The binder, a nanobody (VHH), covers a patch of strands and loops on a DUF2147 domain-containing protein from Persicobacter. This surface combines aromatic and aliphatic side chains with several basic residues and an acidic loop.

Target sequence: MKTFASALFLMFLSLSTFAQQSPFGKWRTVDDETGEEKAIVEIYESEGRMYGKIVEILLDDKSALCEACPGDKKDQPILGMVIIEGMEKKGAEWVNGQILKPENGKLYDGKIWREGDKLMVRGYLGFLYKTQIWHFVN

Starting nanobody: EVQLVESGGGLVQPGGSLRLSCAASDYTFSRYAMGWYRQAPGKGREFVAAINTDGDTKYADSVKGRFTISRDNSKNTVYLQMNSLRAEDTAVYYCAARNIDYDTYPYWGQGTQVTVSS

Predicted complex (target, then binder):
């Protein structure tokens, strides 16, 4: 009889393997200097890799072009642009992919992980890095 | 655009300690990775230590375990605590700031002399 409470406790412990919150979905980005909301990025998986596409521009200029972007993205609309490419899952983190910052056209080595309603988006240039915090959009 | 001013250099005996400070202009400090570099006479400028915006650190192998970089964003200051100093640590020490969003190379301070006399 006393062991029934212990059994229920053990069953709750086995159910305590919480599902990790998915990084996939829509995320609101902000300018890390001004705090201004910039865009909605959709994070999705394709063929086991993570990608991110700008699906909405929150700044005033909805028709902005990526003038600094390399290659086929040069002078292309920022709306609809894939800016996170080819991230590979490593435990709870996504790594070994590229993050494009349209404002300067630079490509960074990426690391992405979710912490609650925040998506931590880290770009590396060598050993230096900067981490942005994106906010979940329902 | 960033103004960096180093202080705390001087003459010290081998095995001694010094603490370098680098004061930065208000509006830019928290947005920059900060670093210390050094240049000995007749040599190129070499990496010593860096601290990212989120506080993670990296050190040159030659200083690991002896030097500690830290930052205080409320004072717009980065520090280099140098312990167990050796003659080969003699150099001009430069503070550097880098925002990886820019194409330009790091902003540099004027330098502060550290001399370890054997």
């Amino acid at each position: 009889m006393k062991t029934f409470a212990s059994a229920l406790f053990l069953m709750f412990l086995s159910l305590s393997t919480f599902a990790q919150q998915s990084p996939f979905g829509k995320w609101r980005t902000v300018d890390d200097e001004t705090g201004e909301e910039k865009a909605i990025v959709e994070i999705y998986e394709s063929e086991g890799r993570m990608y991110g596409k700008i699906v909405e521009i929150l700044l005033d200029d909805k028709s902005a072009l990526c003038e600094a972007c390399p290659g086929d993205k040069k002078d292309q609309p920022i709306l609809g642009m894939v800016i996170i490419e080819g991230m590979e899952k490593k435990g709870a983190e996504w790594v070994n992919g590229q993050i494009l910052k349209p404002e300067n056209g630079k490509l960074y080595d990426g690391k992405i992980w979710r912490e609650g309603d925040k998506l931590m988006v880290r770009g590396y240039l060598g050993f230096l890095y900067k981490t942005q915090i994106w906010h979940f959009v329902n | 655009e960033v103004q960096l001013v180093e202080s705390g250099g001087g003459l010290v005996q081998p095995g001694g300690s010094l603490r370098l400070s680098c004061a930065a202009s208000d509006y830019t400090f928290s947005r920059y990775a900060m670093g210390w570099y050094r240049q000995a006479p007749g040599k190129g400028r070499e990496f010593v230590a860096a601290i990212n915006t989120d506080g993670d650190t990296k050190y040159a192998d030659s200083v690991k375990g002896r030097f500690t970089i830290s930052r205080d964003n409320s004072k717009n200051t980065v520090y280099l605590q140098m312990n167990s100093l050796r003659a080969e640590d003699t150099a001009v020490y430069y503070c550097a700031a880098r925002n990886i969003d820019y194409d330009t190379y790091p902003y540099w301070g004027q330098g502060t002399q550290v001399t370890v006399s054997s």

Residues are numbered sequentially along each chain, with no antibody numbering scheme. Every structure and outcome here reflects a computational prediction of the interface, and none is a laboratory measurement. Mutations are always in the binder, and each variant is compared with the parent sequence, the best design up to that point.

## Variant 1: N52Q

N52Q is disfavored by the calculation. In CDR2, Asn52 hydrogen-bonds to the backbone of target Phe127 and Tyr129 and rests against Leu128 and Tyr129. Glutamine keeps the amide but extends it, probably spoiling that geometry, and no reliable pose emerges.

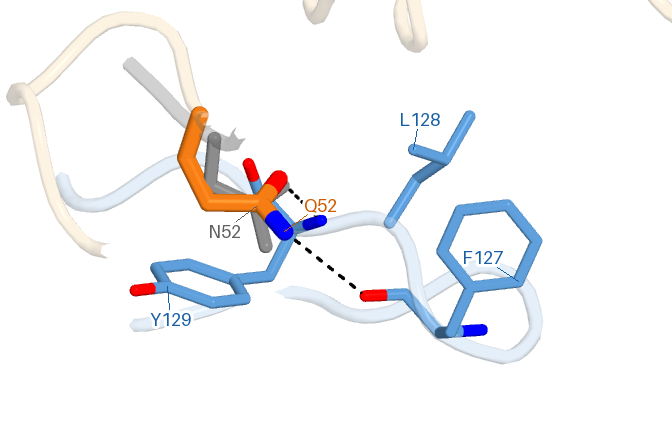
N52Q beside target Phe127, Leu128 and Tyr129, with the old side chain gray, the new one orange and target residues blue. Here and below, any dashes link polar atoms that lie close in one sampled model; the description keeps to bonds found in a majority of the models.

## Variant 2: R31L

R31L leaves predicted binding essentially unchanged. Leucine lies against target Glu33 just as the CDR1 arginine does, suggesting that the positive charge contributes little. The parent sequence is retained.

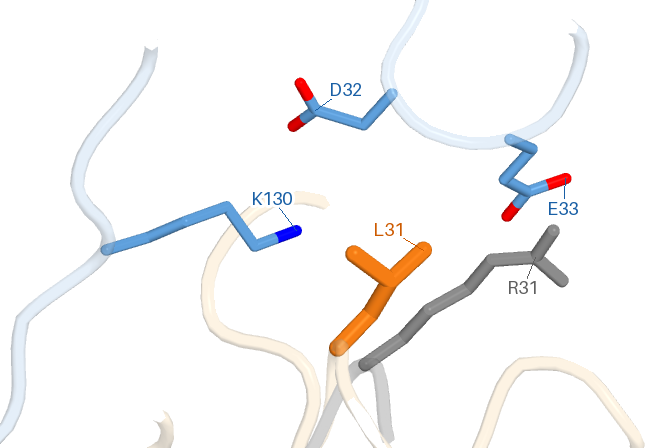
R31L with target Asp32, Glu33 and Lys130.

## Variant 3: A50Q

A50Q is predicted to diminish binding. Ala50 of CDR2 sits against the ring of target Phe127, where a longer, polar side chain may not fit. The variant cannot be placed with confidence.

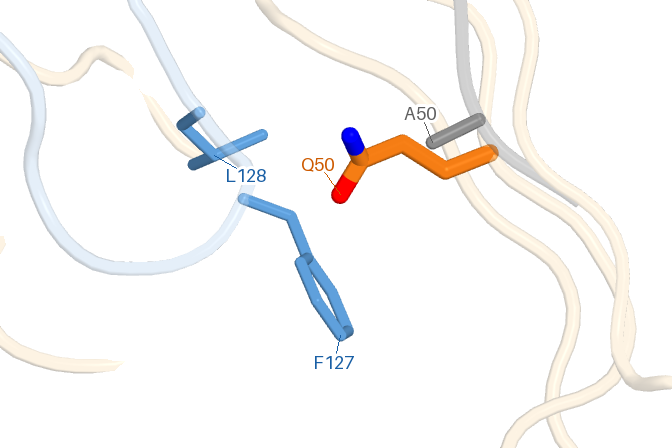
A50Q next to target Phe127 and Leu128.

## Variant 4: T53M/D54N/N99M/I100R

The calculation disfavors T53M/D54N/N99M/I100R and leaves its pose uncertain. Thr53 only grazes target Tyr129, but Asp54 forms a salt bridge with target Arg122, and Asn99 hydrogen-bonds to target Lys130. Ile100 of CDR3 nestles among target Tyr108, Leu125, Leu128, Tyr129 and Lys130, a largely nonpolar site that seems ill suited to arginine. No mutation can be singled out.

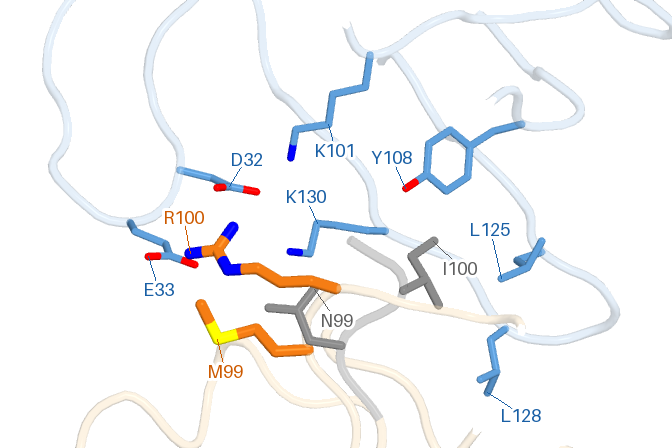
I100R and N99M, overlaid on the parent's pose, near target Tyr108, Leu125, Leu128 and Lys130.

## Variant 5: R31I/T53S/N99G/D103N

R31I/T53S/N99G/D103N is predicted to weaken binding, and no dependable pose results. Glycine cannot reproduce the Asn99 side chain's bonding to target Lys130, and asparagine lacks the charge that pairs Asp103 with target Lys106. These losses may matter more than the changes facing target Glu33 and Tyr129, though none is isolated.

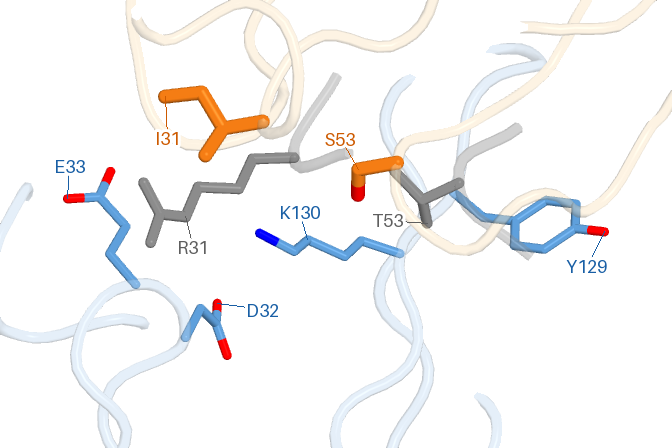
R31I and T53S with target Asp32, Glu33, Tyr129 and Lys130.

## Variant 6: A33V/D54L/I100M/D103E

A33V/D54L/I100M/D103E is disfavored by the calculation, with no settled binding mode. Valine adds bulk where binder Ala33 meets target Leu128, leucine cannot pair with target Arg122, methionine reshapes the contact at position 100, and glutamate lengthens the partner of target Lys106. Any of these could contribute.

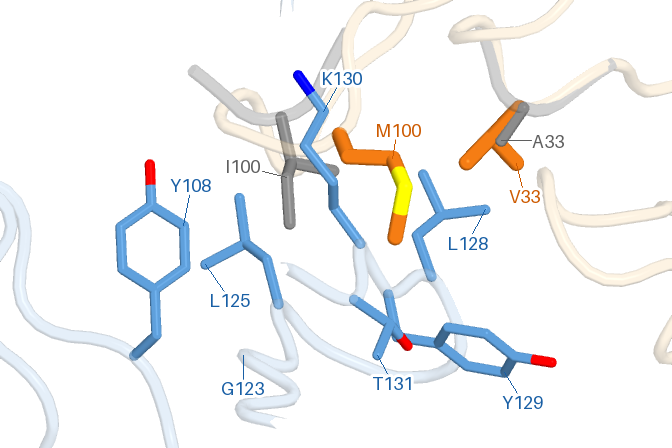
I100M and A33V, superposed on the parent's pose, around target Tyr108, Leu125, Leu128 and Tyr129.

## Variant 7: D103V

With D103V, predicted binding falls. Valine removes the carboxylate that links CDR3 to target Lys106. The lost salt bridge is a plausible cause, although the variant's pose is too uncertain to confirm it.

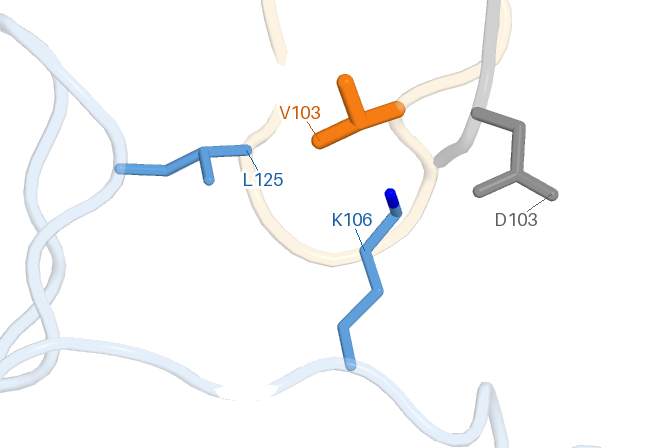
D103V near target Lys106 and Leu125.

## Variant 8: R31K/D54F/K58R/R98L

R31K/D54F/K58R/R98L is predicted to diminish binding and yields no trustworthy pose. The parent's Arg31, framework Lys58 and Arg98 touch target Glu33, Phe127 and Leu128, respectively. Phenylalanine at 54 gives up the salt bridge to target Arg122, a possible but untested explanation.

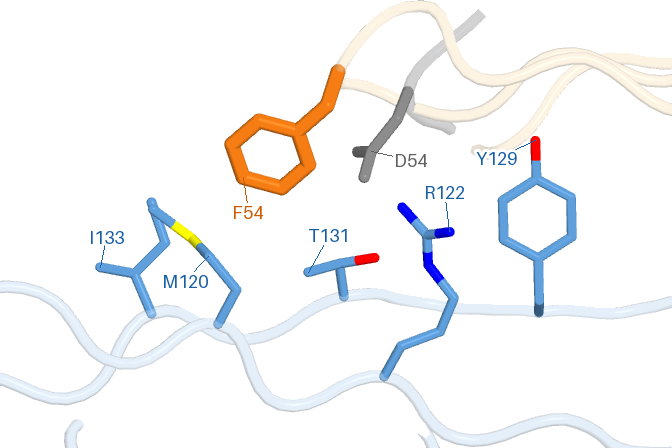
D54F beside target Arg122, Tyr129 and Thr131.

## Variant 9: N52S

The calculation disfavors N52S, leaving the complex poorly defined. Serine may be too short to reach the backbone of target Phe127 and Tyr129. Since glutamine also loses ground, this site appears to need asparagine's particular reach.

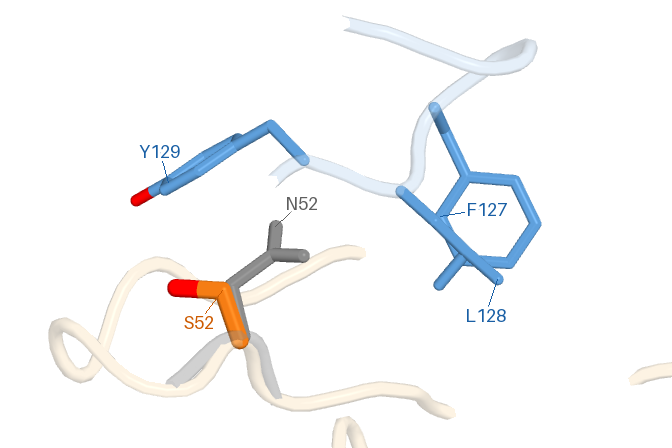
N52S, laid onto the parent's pose, with target Phe127, Leu128 and Tyr129.

## Variant 10: R31Y

R31Y is predicted to boost binding and enters the parent sequence. Tyrosine lies against target Glu33, as arginine and leucine do, while binder Arg98 loses contact with target Leu128. The broad ring may cover the acidic loop better, but these contacts do not explain the gain.

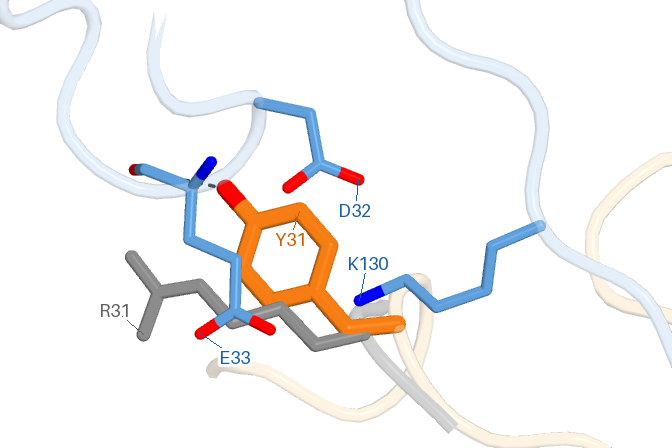
R31Y against target Asp32, Glu33 and Lys130.

## Variant 11: D101E

D101E is favored by the calculation and is carried forward. Glutamate keeps the aspartate's salt bridges to target Lys101 and Lys130 and its backbone hydrogen bond with Asn104, despite the nearby acids Asp32 and Glu33. It adds a hydrogen bond to target Gln132 and a backbone one with Lys101, so the extra length seems useful. Elsewhere, binder Tyr102 gains a hydrogen bond to target Asp31, and binder Asp54 loses one to target Tyr129.

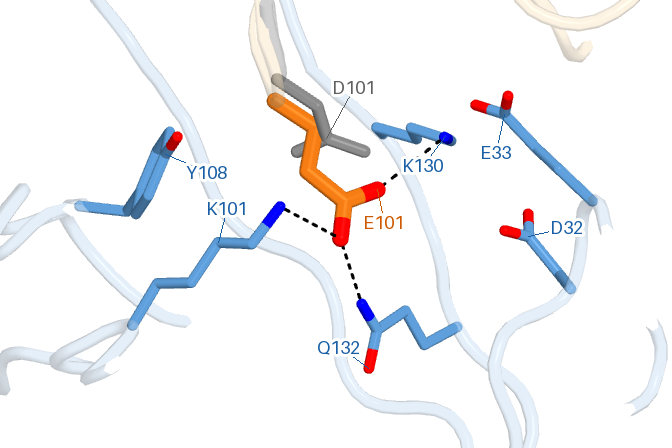
D101E among target Asp32, Glu33, Lys101, Lys130 and Gln132.

## Variant 12: Y31K/A50M/I100W/Y102W

Y31K/A50M/I100W/Y102W is predicted to diminish binding sharply, and no credible pose is found. In this parent, Tyr31 hydrogen-bonds to the backbone of target Asp32, and Tyr102 to target Asp31; both residues are replaced. Methionine and tryptophan may also crowd the sites of Ala50 and Ile100.

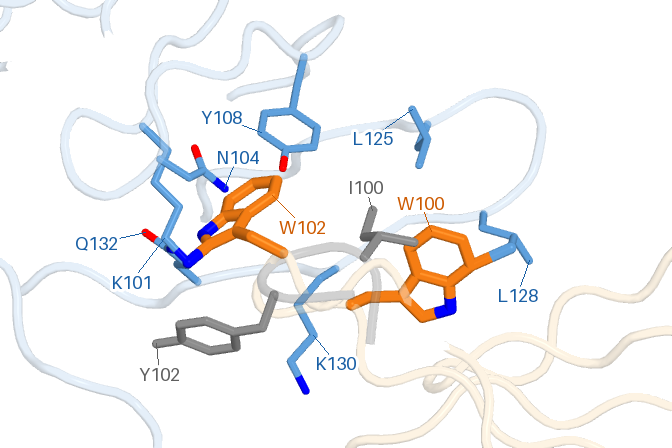
I100W and Y102W near target Lys101, Tyr108, Leu125, Leu128 and Lys130.

## Variant 13: N52F/D54I/E101D/Y102T

The calculation strongly disfavors N52F/D54I/E101D/Y102T and cannot place it reliably. The variant removes the CDR2 groups that bond to the target's backbone and Arg122, reverses the favorable change at 101, and shortens the residue reaching target Asp31. The losses probably accumulate.

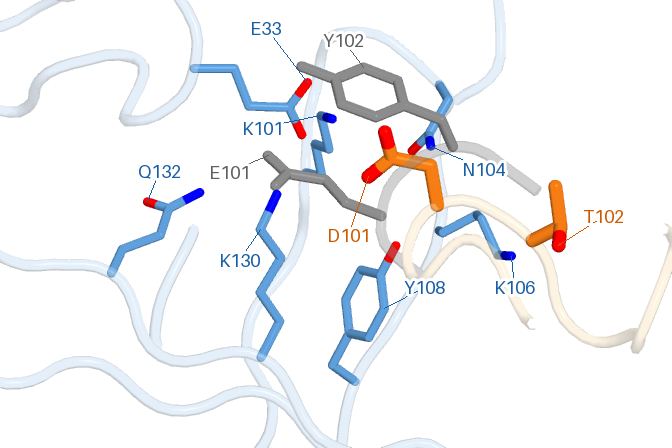
E101D and Y102T, overlaid on the parent's pose, with target Glu33, Lys101, Lys130 and Gln132.

## Variant 14: A50D/D56N/R98K/D103E

A large drop in predicted binding follows A50D/D56N/R98K/D103E, and the pose is unresolved. Aspartate at 50 would press a charge against target Phe127, while D56N alters a hydrogen-bond partner of target Tyr129. Arg98 and Asp103 now merely lie near target Lys106, making the CDR2 mutations likelier, though unproven, causes.

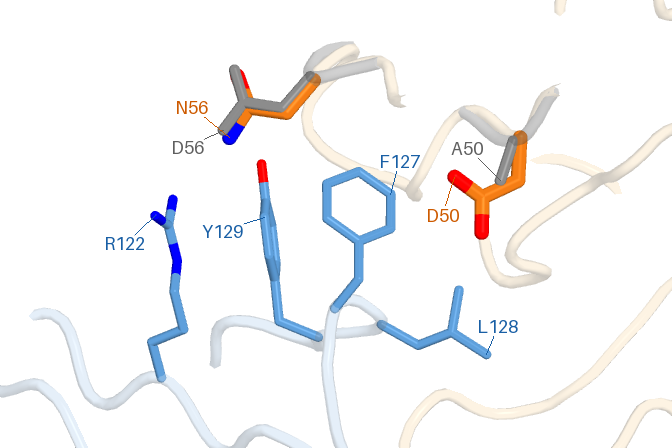
D56N and A50D, superposed on the parent's pose, beside target Arg122, Phe127, Leu128 and Tyr129.

## Variant 15: I100V

I100V is disfavored by the calculation. Valine preserves the backbone hydrogen bond with target Tyr108 and most of the nonpolar contacts, but no longer reaches target Lys130. Binder Glu101 also stops packing against that lysine, though it gains a backbone bond with Tyr108, and binder Tyr31 loses packing with target Asp32. Isoleucine's extra carbon apparently helps fill the site.

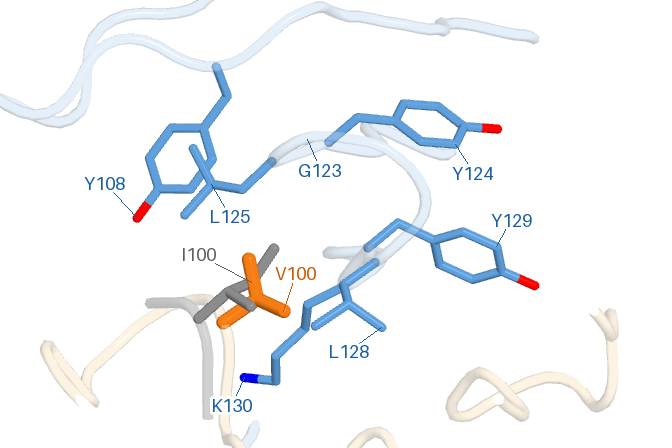
I100V surrounded by target Tyr108, Leu125, Leu128, Tyr129 and Lys130.

## Variant 16: N99D

N99D is predicted to diminish binding. Aspartate gains a salt bridge to target Lys130, but trades the asparagine's current hydrogen bond to target Glu33 for a like-charge approach. Binder Glu101 loses its backbone bond with target Lys101, and binder Tyr102 its bond to target Asp31. In this setting, the costs seem to outweigh the new ion pair.

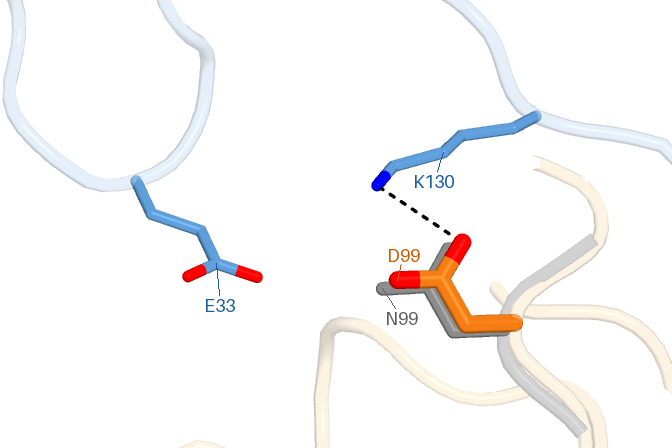
N99D with target Glu33 and Lys130.

## Variant 17: A33Y/K58F/Y102R/D103E

A33Y/K58F/Y102R/D103E is heavily disfavored by the calculation, with no convincing pose. Tyrosine may not fit where binder Ala33 brushes target Leu128, and phenylalanine changes the contact with target Phe127. Arginine at 102 faces the acidic loop and glutamate at 103 faces target Lys106, but their separate effects are unknown.

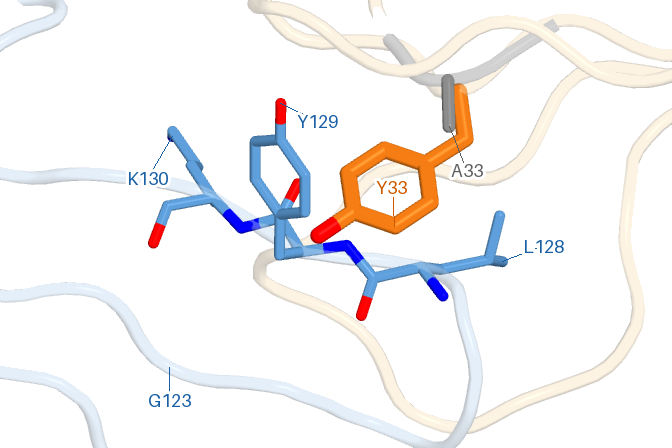
A33Y, laid onto the parent's pose, near target Gly123, Leu128, Tyr129 and Lys130.

## Variant 18: Y31I/N99D/Y102R/T104Q

Y31I/N99D/Y102R/T104Q is predicted to boost binding and becomes the parent sequence. Arg102 forms salt bridges with target Asp31, Asp32 and Glu33, despite lying near Lys130. Asp99 pairs with that lysine, while binder Glu101 loses its own bridge to it and its backbone bond with target Lys101. Ile31 only skims the loop, binder Thr28 now touches target Glu33, and position 104 makes no steady contact before or after. Arg102 may offset the repulsion that accompanies N99D alone, but no mutation can be credited individually.

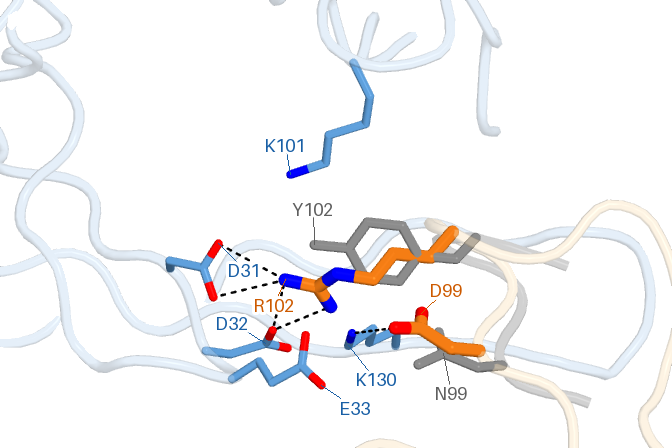
Y102R and N99D among target Asp31, Asp32, Glu33, Lys101 and Lys130.

## What the target wants

The best design overall is variant 18, which differs from the start by R31I/N99D/D101E/Y102R/T104Q. The calculation favors it strongly over the starting nanobody, although its modelled interface is only moderately confident.

Final nanobody: EVQLVESGGGLVQPGGSLRLSCAASDYTFSIYAMGWYRQAPGKGREFVAAINTDGDTKYADSVKGRFTISRDNSKNTVYLQMNSLRAEDTAVYYCAARDIERDQYPYWGQGTQVTVSS

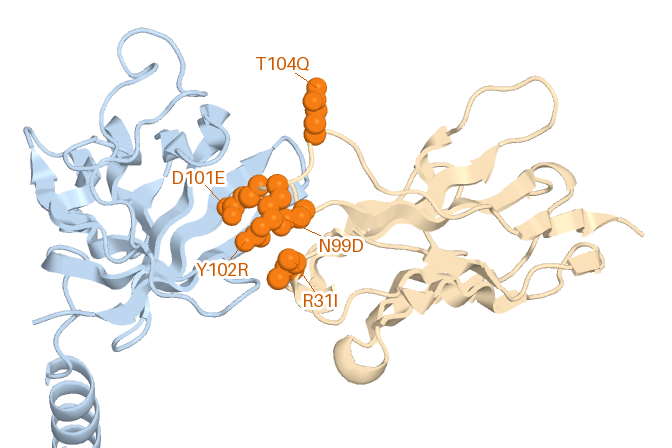
The whole final complex, with the target pale blue, the binder pale orange and side chains that differ from the start as orange spheres.

Around target Phe127, Leu128 and Tyr129, the predictions favor a close fit: small alanine at binder position 50, asparagine at 52 to bond with the backbone, and isoleucine at 100 to fill the site beside Tyr108 and Leu125. Binder Asp54, Asp56 and Lys58 hold target Arg122, Tyr129 and Phe127, respectively, although they are mutated only in combinations.

On the charged side, the predictions favor glutamate at 101, reaching target Lys101 and Gln132. The best design also combines aspartate at 99, for target Lys130, with arginine at 102, for the acidic loop. Position 31 accepts varied side chains.

The changes to avoid, by these predictions, are lengthening or shortening Asn52, putting a long polar residue at 50, trimming Ile100, introducing Asp99 alone, and replacing Asp103 with valine, at least while it pairs with target Lys106.